# Substitutions at the interface between a nanobody and a thioesterase family protein

The target was a thioesterase family protein from a Bacteroidales bacterium, possibly a single domain of it. The site comprised its C-terminal helix and tail, with neighboring strands and a loop.

Target sequence: MKPSLTIDLHLEKKIKSEAKHSAMSYGSGLVDVFSTPAMVAHMEQTCNELLLEHMEETETSVGIEICVKHVKATPIGDYITCKAKITEIVKNKITFSVESYDSKGKIGEGIHKRAIINKELFLQGLKN

Starting nanobody (VHH) sequence: EVQLVESGGGLVQAGGSLRLSCVASGITVGTAWLAWYRQPPGNERDWVATIIGGSINYADSVKGRFTVSRDNAKNTLYLQMNSLEPEDTATYYCWDIINQIWGQGTLVTVSS

Predicted structure:
Amino acid sequence: MKPSLTIDLHLEKKIKSEAKHSAMSYGSGLVDVFSTPAMVAHMEQTCNELLLEHMEETETSVGIEICVKHVKATPIGDYITCKAKITEIVKNKITFSVESYDSKGKIGEGIHKRAIINKELFLQGLKN
Amino acid sequence: EVQLVESGGGLVQAGGSLRLSCVASGITVGTAWLAWYRQPPGNERDWVATIIGGSINYADSVKGRFTVSRDNAKNTLYLQMNSLEPEDTATYYCWDIINQIWGQGTLVTVSS
């Protein structure tokens, strides 16, 4: 973990919602809207990207908790913005607040937790 | 505070067996992401086995000879080592993957 890793670091990440993000494509619903799994993936990607500049080359992060509400439906084709902020650091465990927005306002929010770990040792343990 | 304490190492003849223990505090062994590593004399640590949830994976060099198990009542991770070979000589460590905590290690010496 680099010294630059501090509470209140934040990142926004904007994507265009596409057919691959729909509830139908994930098998999580029957309508062509931006799905909950896609929102969660975007939130986790945003948190991971936020950490990239604050980790050593020998390190990676893994998601260990995600707890969110998806409160509004969004049509495919609209833009989604995730806002991630570091709210707590306890040893190698990082807690984020996450919020997602479409063009009309907030569509979801919650908490994500990641652990920063040794990359080579972790990958060795996954072989076979 | 997370602590891991290995025990059960010693001197054993080739073909013999040992059971290593890793007693944990500050975590629940039944739900933790845990691994066994070993460090042969003069070499780097090598992966032995990983237990995550109900999934157990072994290094090819130990498959069929080593078995990982847990005792939740004792909060203990085990490594049963059978058909030991001189190449198994190492200091054995348990590792908490999420907390990045190592035990102090227990030495296993396999004589020919």

Nothing was measured in the laboratory; all structures and effects on binding were computed. Numbering ran sequentially along each chain and followed no antibody scheme. Each mutant was made from, and compared with, the best design so far, termed the reference.

## The helix face and its CDR2 flank

Mutant 1 combined Asn57Ser, Tyr58Glu and Ile97Gly. In CDR2, Asn57 had grazed target Gly125, Lys127 and Asn128, and Tyr58 had no stable partner; in CDR3, Ile97 had rested against target Phe122. Predicted affinity decreased, and the starting design remained the reference. The complex could not be modelled reliably. Removing a hydrophobic side chain from beside Phe122 was a plausible cost, although the substitutions were not separated.

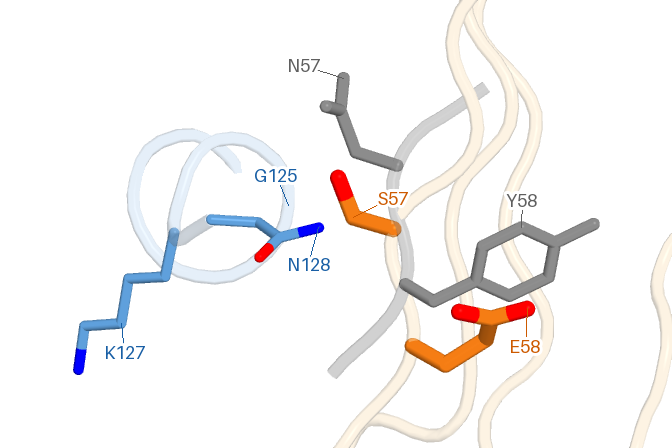
Asn57Ser and Tyr58Glu near target Gly125, Lys127 and Asn128, with old side chains gray, new ones orange and target residues blue. In every panel, a dashed line is a polar contact in that particular model; the text follows the consensus of the predictions, so the two can differ.

Mutant 2 carried Trp33Lys in CDR1 and Trp95Tyr in CDR3, where the tryptophans had contacted target Phe122 and Leu121, respectively. The pair was computed to be unfavorable and was dropped. No dependable binding geometry emerged. A charged lysine may have suited the nonpolar Phe122 poorly, but its effect was not isolated.

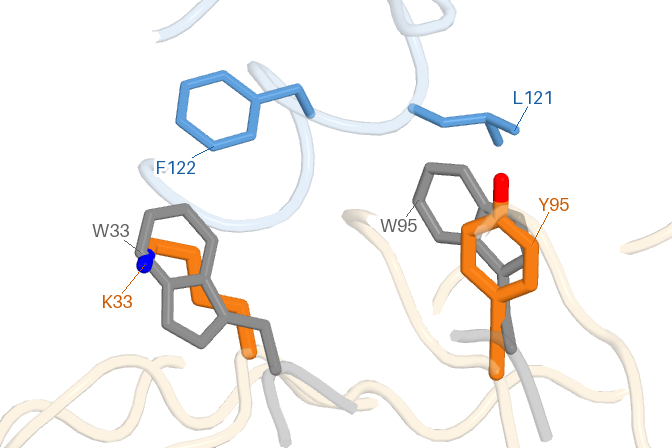
Trp95Tyr and Trp33Lys with target Leu121 and Phe122.

Mutant 3 introduced Thr50Met and Ile97Tyr. Thr50 in CDR2 had lain against target Gly125 and hydrogen-bonded to its backbone, while Ile97 had touched Phe122. Predicted affinity increased, making this the new reference. Met50 gave up the hydrogen bond but reached target Leu126 as well as Gly125, and Tyr97 spanned Leu121 and Phe122. Elsewhere, binder Trp33 met target Val62, binder Tyr37 and Asn57 gained hydrogen bonds to target Gln124 and the Gly125 backbone, respectively, and binder Trp47 lost target Lys127. Broader aromatic coverage of the helix may have helped, though neither substitution could be credited alone.

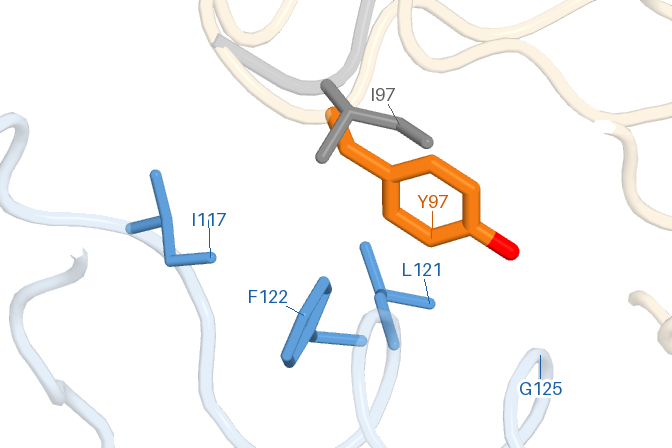
Ile97Tyr with target Ile117, Leu121, Phe122 and Gly125.

In mutant 4, Met50Leu replaced the methionine that had touched target Gly125 and Leu126. The change was computed to be unfavorable, so Met50 stayed. Leu50 contacted only Gly125, and the hydrogen bonds newly gained by binder Tyr37 and Asn57 disappeared. Leucine, branched and lacking either methionine's reach or a hydroxyl, probably fitted less well against the end of the helix.

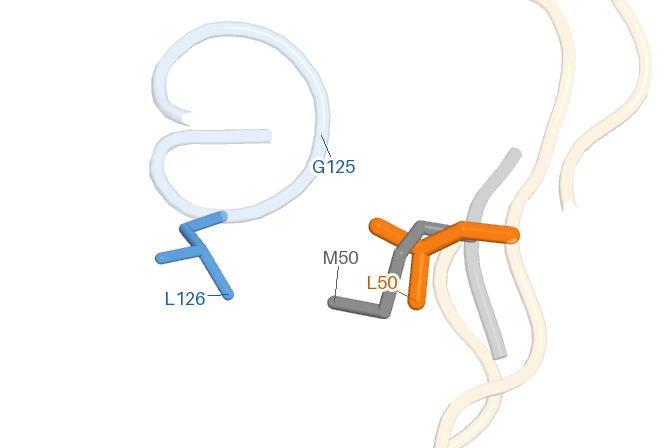
Met50Leu with target Gly125 and Leu126.

## CDR3 at the target strands and loop

Mutant 5 paired Tyr58Phe with Ile98Gly. Tyr58 had only brushed target Asn128, whereas Ile98 had nestled against target Ile64 and Ala115 and hydrogen-bonded through its own backbone to Asn92. Predicted affinity decreased sharply, and the mutant was discarded. Its placement on the target was uncertain. Glycine would remove the side-chain packing and loosen the loop, a likelier cause than the loss of a peripheral hydroxyl, though an unproven one.

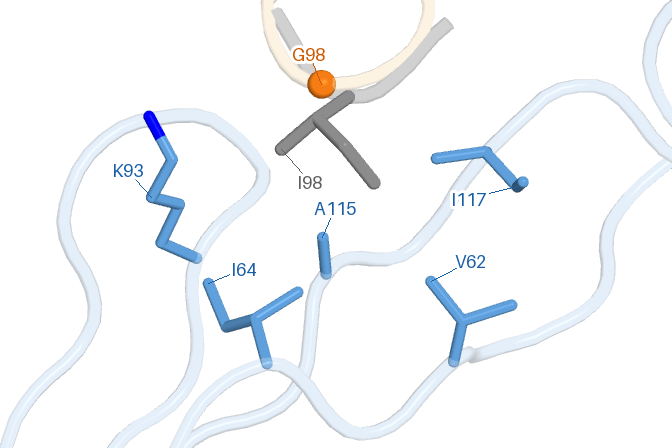
Ile98Gly, laid onto the earlier design's pose, with target Val62, Ile64, Lys93, Ala115 and Ile117.

Mutant 6 contained Tyr58Trp and Asn99Asp. Tyr58 had made marginal contact with target Asn128, and Asn99 had hydrogen-bonded to target Lys93. This combination was computed to be favorable and became the reference. Asp99 formed a salt bridge with Lys93, and the Trp58 backbone hydrogen-bonded to Asn128. Pairing the lysine with a carboxylate of nearly the same shape as the old amide offered a reasonable explanation, with a contribution from Trp58 also possible.

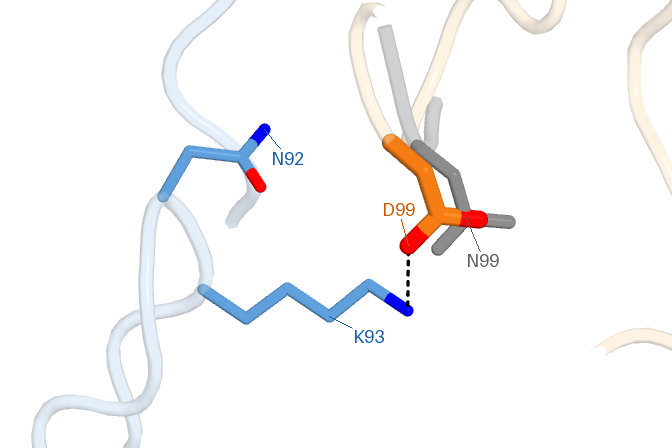
Asn99Asp with target Asn92 and Lys93.

Mutant 7 combined Ile56Thr and Gln100Ile. Ile56 had no persistent contact, while Gln100 had leaned on target Ile117 and hydrogen-bonded to the Asn118 backbone. Predicted affinity decreased, leaving the reference in place. Thr56 remained unengaged, and Ile100 touched target Lys91, Asn92 and Ile117 without the hydrogen bond. The added packing may not have repaid that loss in this background, but the contacts did not establish which substitution was responsible.

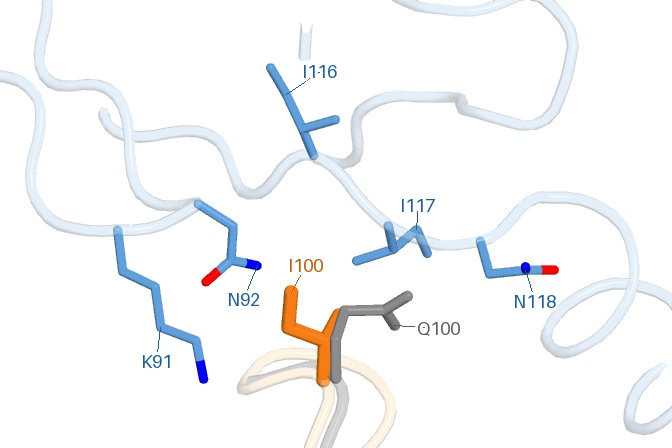
Gln100Ile with target Lys91, Asn92, Ile116, Ile117 and Asn118.

## Packing along and beside the helix

In mutant 8, Met50Ser altered the residue lying against target Gly125 and Leu126. Predicted affinity increased, and the serine was carried forward. Ser50 touched Gly125 and hydrogen-bonded to its backbone, as the original threonine had, while binder Ile52 gained contacts with target Phe122, Gly125 and Leu126. Glycine leaves the backbone accessible, and a small hydroxyl side chain probably exploited this while letting Ile52 approach the helix.

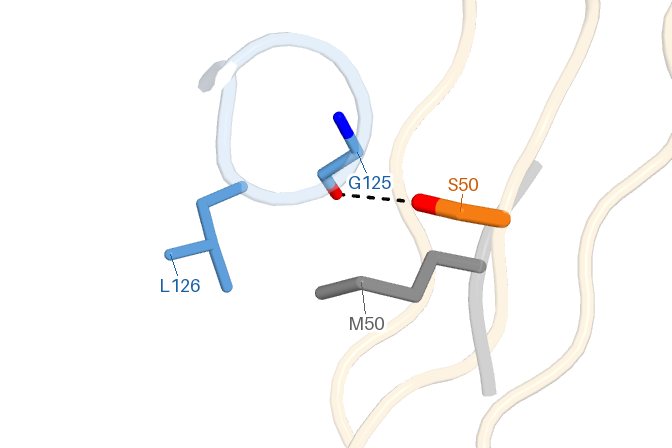
Met50Ser with target Gly125 and Leu126.

Mutant 9 brought together Ile52Met, Trp95Tyr and Gln100Ile. Ile52 had contacted target Phe122, Gly125 and Leu126, Trp95 had covered Leu121, and Gln100 had engaged Ile117 and the Asn118 backbone. The set was computed to be favorable, and all three entered the reference. Met52 and Tyr95 kept their predecessors' partners, and Ile100 again traded the hydrogen bond for contact with Lys91 and Asn92. The binder's Asp99 backbone gained a hydrogen bond to target Lys91, while Ile98 lost target Ile64. Trp95Tyr and Gln100Ile had each appeared in a rejected mutant, so either their effects depended on context or accompanying substitutions outweighed them.

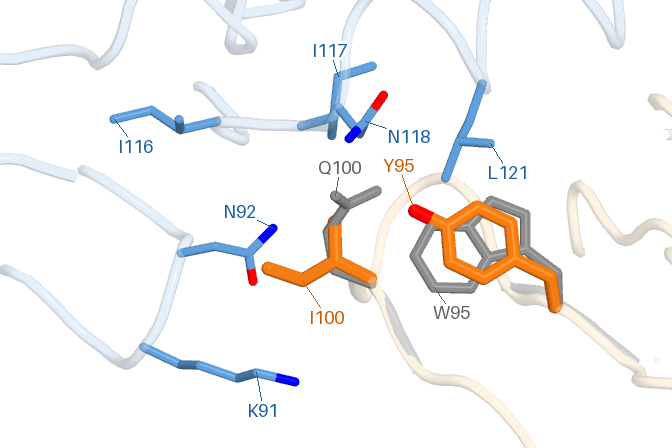
Gln100Ile and Trp95Tyr with target Lys91, Asn92, Ile117, Asn118 and Leu121.

## The CDR1 and CDR2 surfaces

Mutant 10 carried Thr31Ser, at a CDR1 position without lasting target contact. Predicted affinity was essentially unchanged, and the reference was kept. Ser31 also found no partner, so the missing methyl group presumably mattered little.

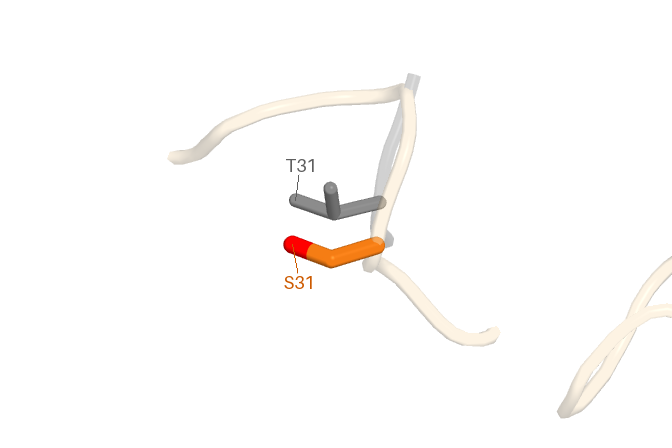
Thr31Ser, with no target residue close enough to be drawn.

Mutant 11 paired Ile56Thr with Trp58Gln. Neither old residue steadily touched the target in this reference, as the earlier Trp58 hydrogen bond had not persisted. The pair was computed to be about neutral and was not adopted. Thr56 stayed unengaged and Gln58 merely skimmed target Lys127, consistent with peripheral roles.

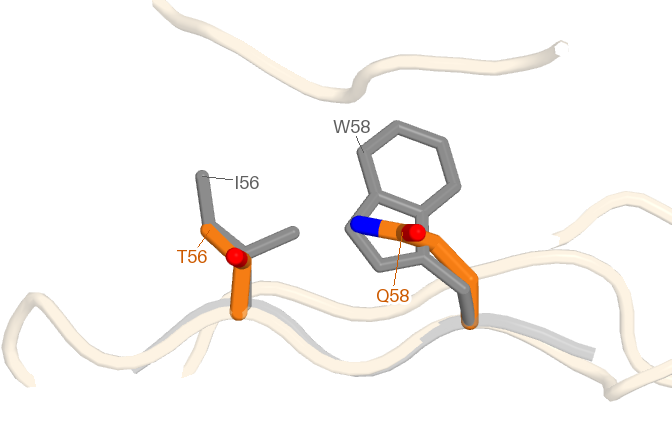
Trp58Gln and Ile56Thr, with no target residue within drawing range.

Mutant 12 applied Trp58Gln alone to the same unengaged tryptophan. Predicted affinity held roughly level, and Trp58 was retained. Gln58 made no stable contact. Together with the preceding mutant, this suggested that neither position 56 nor 58 contributed much here.

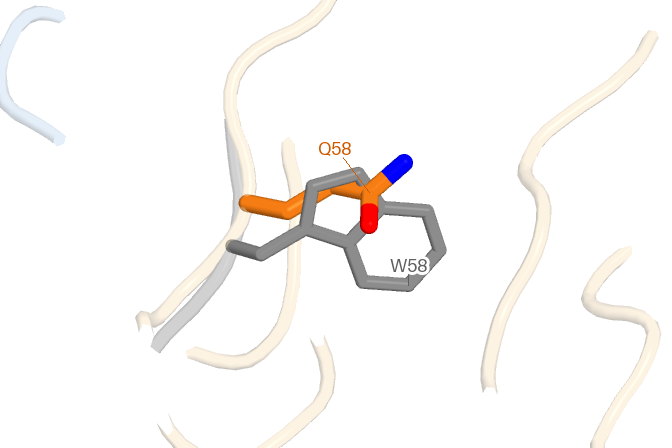
Trp58Gln, with no target residue near enough to appear.

In mutant 13, Trp33Met replaced the ring that had rested on target Phe122. The computed effect was negligible, and the reference stood. Met33 preserved the contact, suggesting that a flexible hydrophobic side chain could serve as well as an aromatic one.

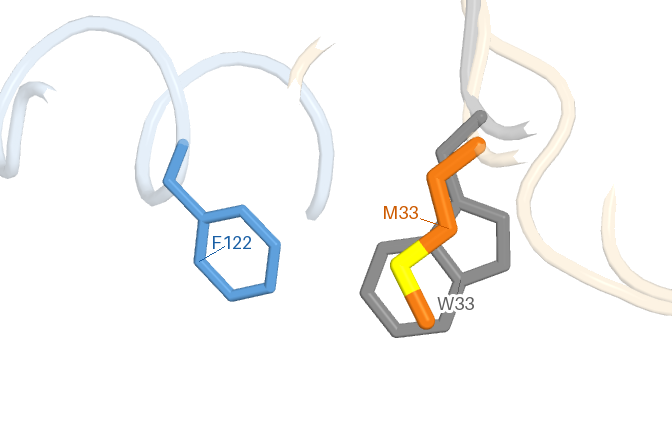
Trp33Met with target Phe122.

## Contacts across the tail, helix and loop

Mutant 14 combined Asn57Tyr, Tyr97Phe and Ile100Leu. Asn57 had hydrogen-bonded to the target Gly125 backbone and touched Lys127; Tyr97 had covered Leu121, Phe122 and Gly125; and Ile100 had met Lys91, Asn92 and Ile117. A large decrease in predicted affinity followed, and none was kept. Tyr57 contacted only Leu126, Phe97 lost Gly125, and Leu100 lost Lys91. Binder Tyr37 lost its bond to target Gln124 and Met52 its contact with Gly125, although Ile98 regained target Ile64. Disruption around Gly125 seemed a likely cause, but could not be assigned to one substitution.

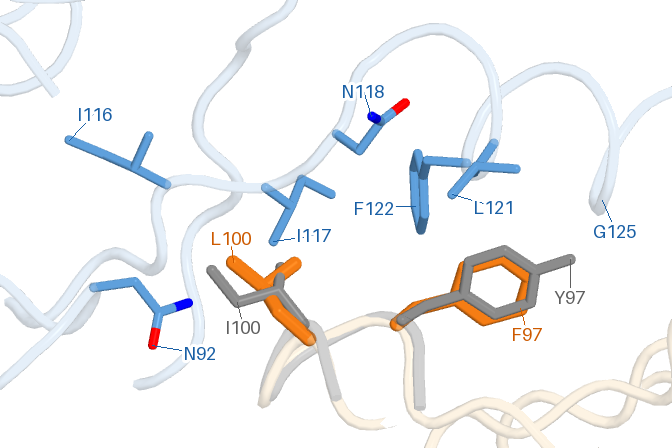
Ile100Leu and Tyr97Phe with target Asn92, Ile117, Leu121, Phe122 and Gly125.

Mutant 15 introduced Asn57Thr and Asp99Pro. Asn57 had engaged target Gly125 and Lys127, and Asp99 had provided the salt bridge to Lys93 and a backbone hydrogen bond to Lys91. The pair was computed to be strongly unfavorable and was rejected. No trustworthy complex was obtained. Proline removes both the charge and the backbone amide hydrogen, and threonine may have been too short to reach Gly125; either could have contributed.

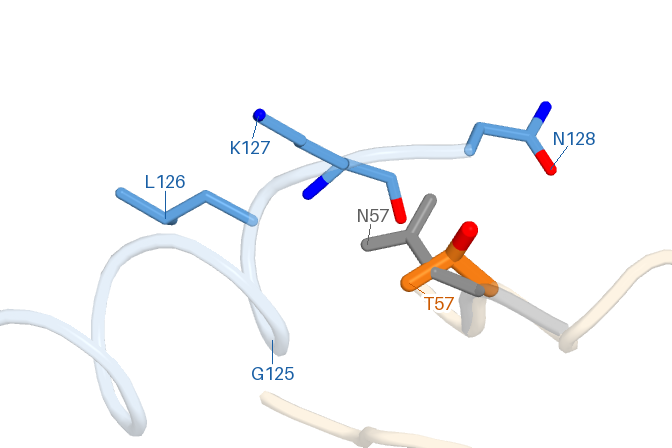
Asn57Thr, laid onto the earlier design's pose, with target Gly125, Leu126, Lys127 and Asn128.

Mutant 16 carried Trp33Leu and Ile101Trp. Trp33 had contacted target Phe122, and Ile101 in CDR3 had scarcely reached Lys91. Predicted affinity showed no clear change, so the reference remained. Leu33 maintained the Phe122 contact and Trp101 still only grazed Lys91, suggesting that the extra bulk found little use.

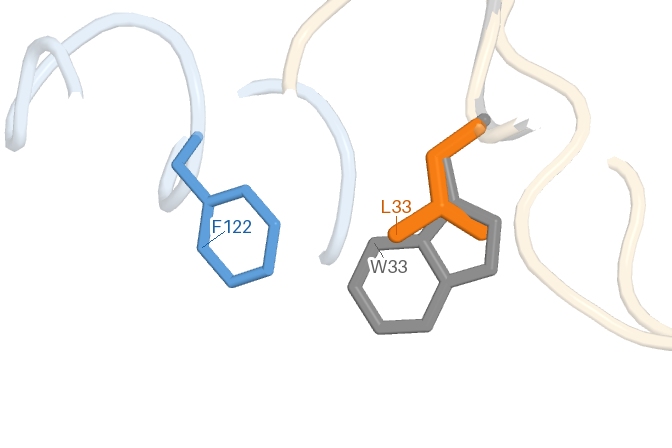
Trp33Leu with target Phe122.

## The whole interface

The best design overall was mutant 9, which differed from the start by Thr50Ser, Ile52Met, Tyr58Trp, Trp95Tyr, Ile97Tyr, Asn99Asp and Gln100Ile. It was computed to be far more favorable than the starting nanobody, although its interface was predicted with only moderate confidence.

Final sequence: EVQLVESGGGLVQAGGSLRLSCVASGITVGTAWLAWYRQPPGNERDWVASIMGGSINWADSVKGRFTVSRDNAKNTLYLQMNSLEPEDTATYYCYDYIDIIWGQGTLVTVSS

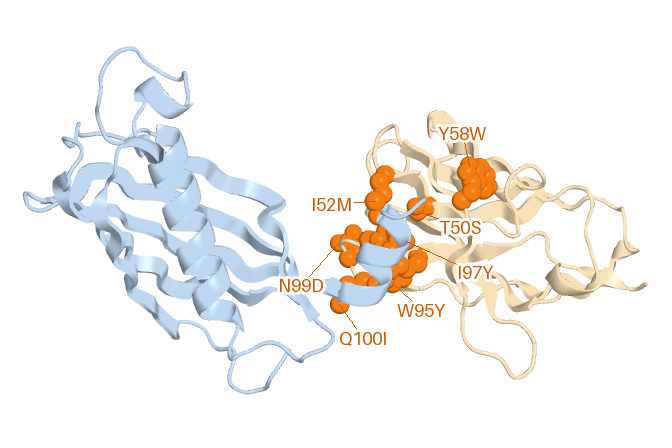
The final complex, with the target pale blue, the binder pale orange and side chains that differ from the start as orange spheres.

The predictions favored hydrophobic coverage of target Leu121, Phe122 and Leu126, supplied by binder Tyr95, Tyr97, Met52 and position 33, where tryptophan, methionine and leucine all served. Framework Tyr37 and Trp47 supported this face. At target Gly125, they favored compact hydrogen-bonding side chains, namely binder Ser50 and Asn57. In CDR3, the preferred design placed an acidic Asp99 opposite target Lys93, flanked by Ile98 and Ile100. Binder positions 31, 56, 58 and 101 appeared to offer little in the final background.

The predictions argued directly against leucine at binder position 50. With less certainty, because they came in combinations, they also argued against glycine at 97 or 98, lysine at 33, proline at 99 and replacement of Asn57.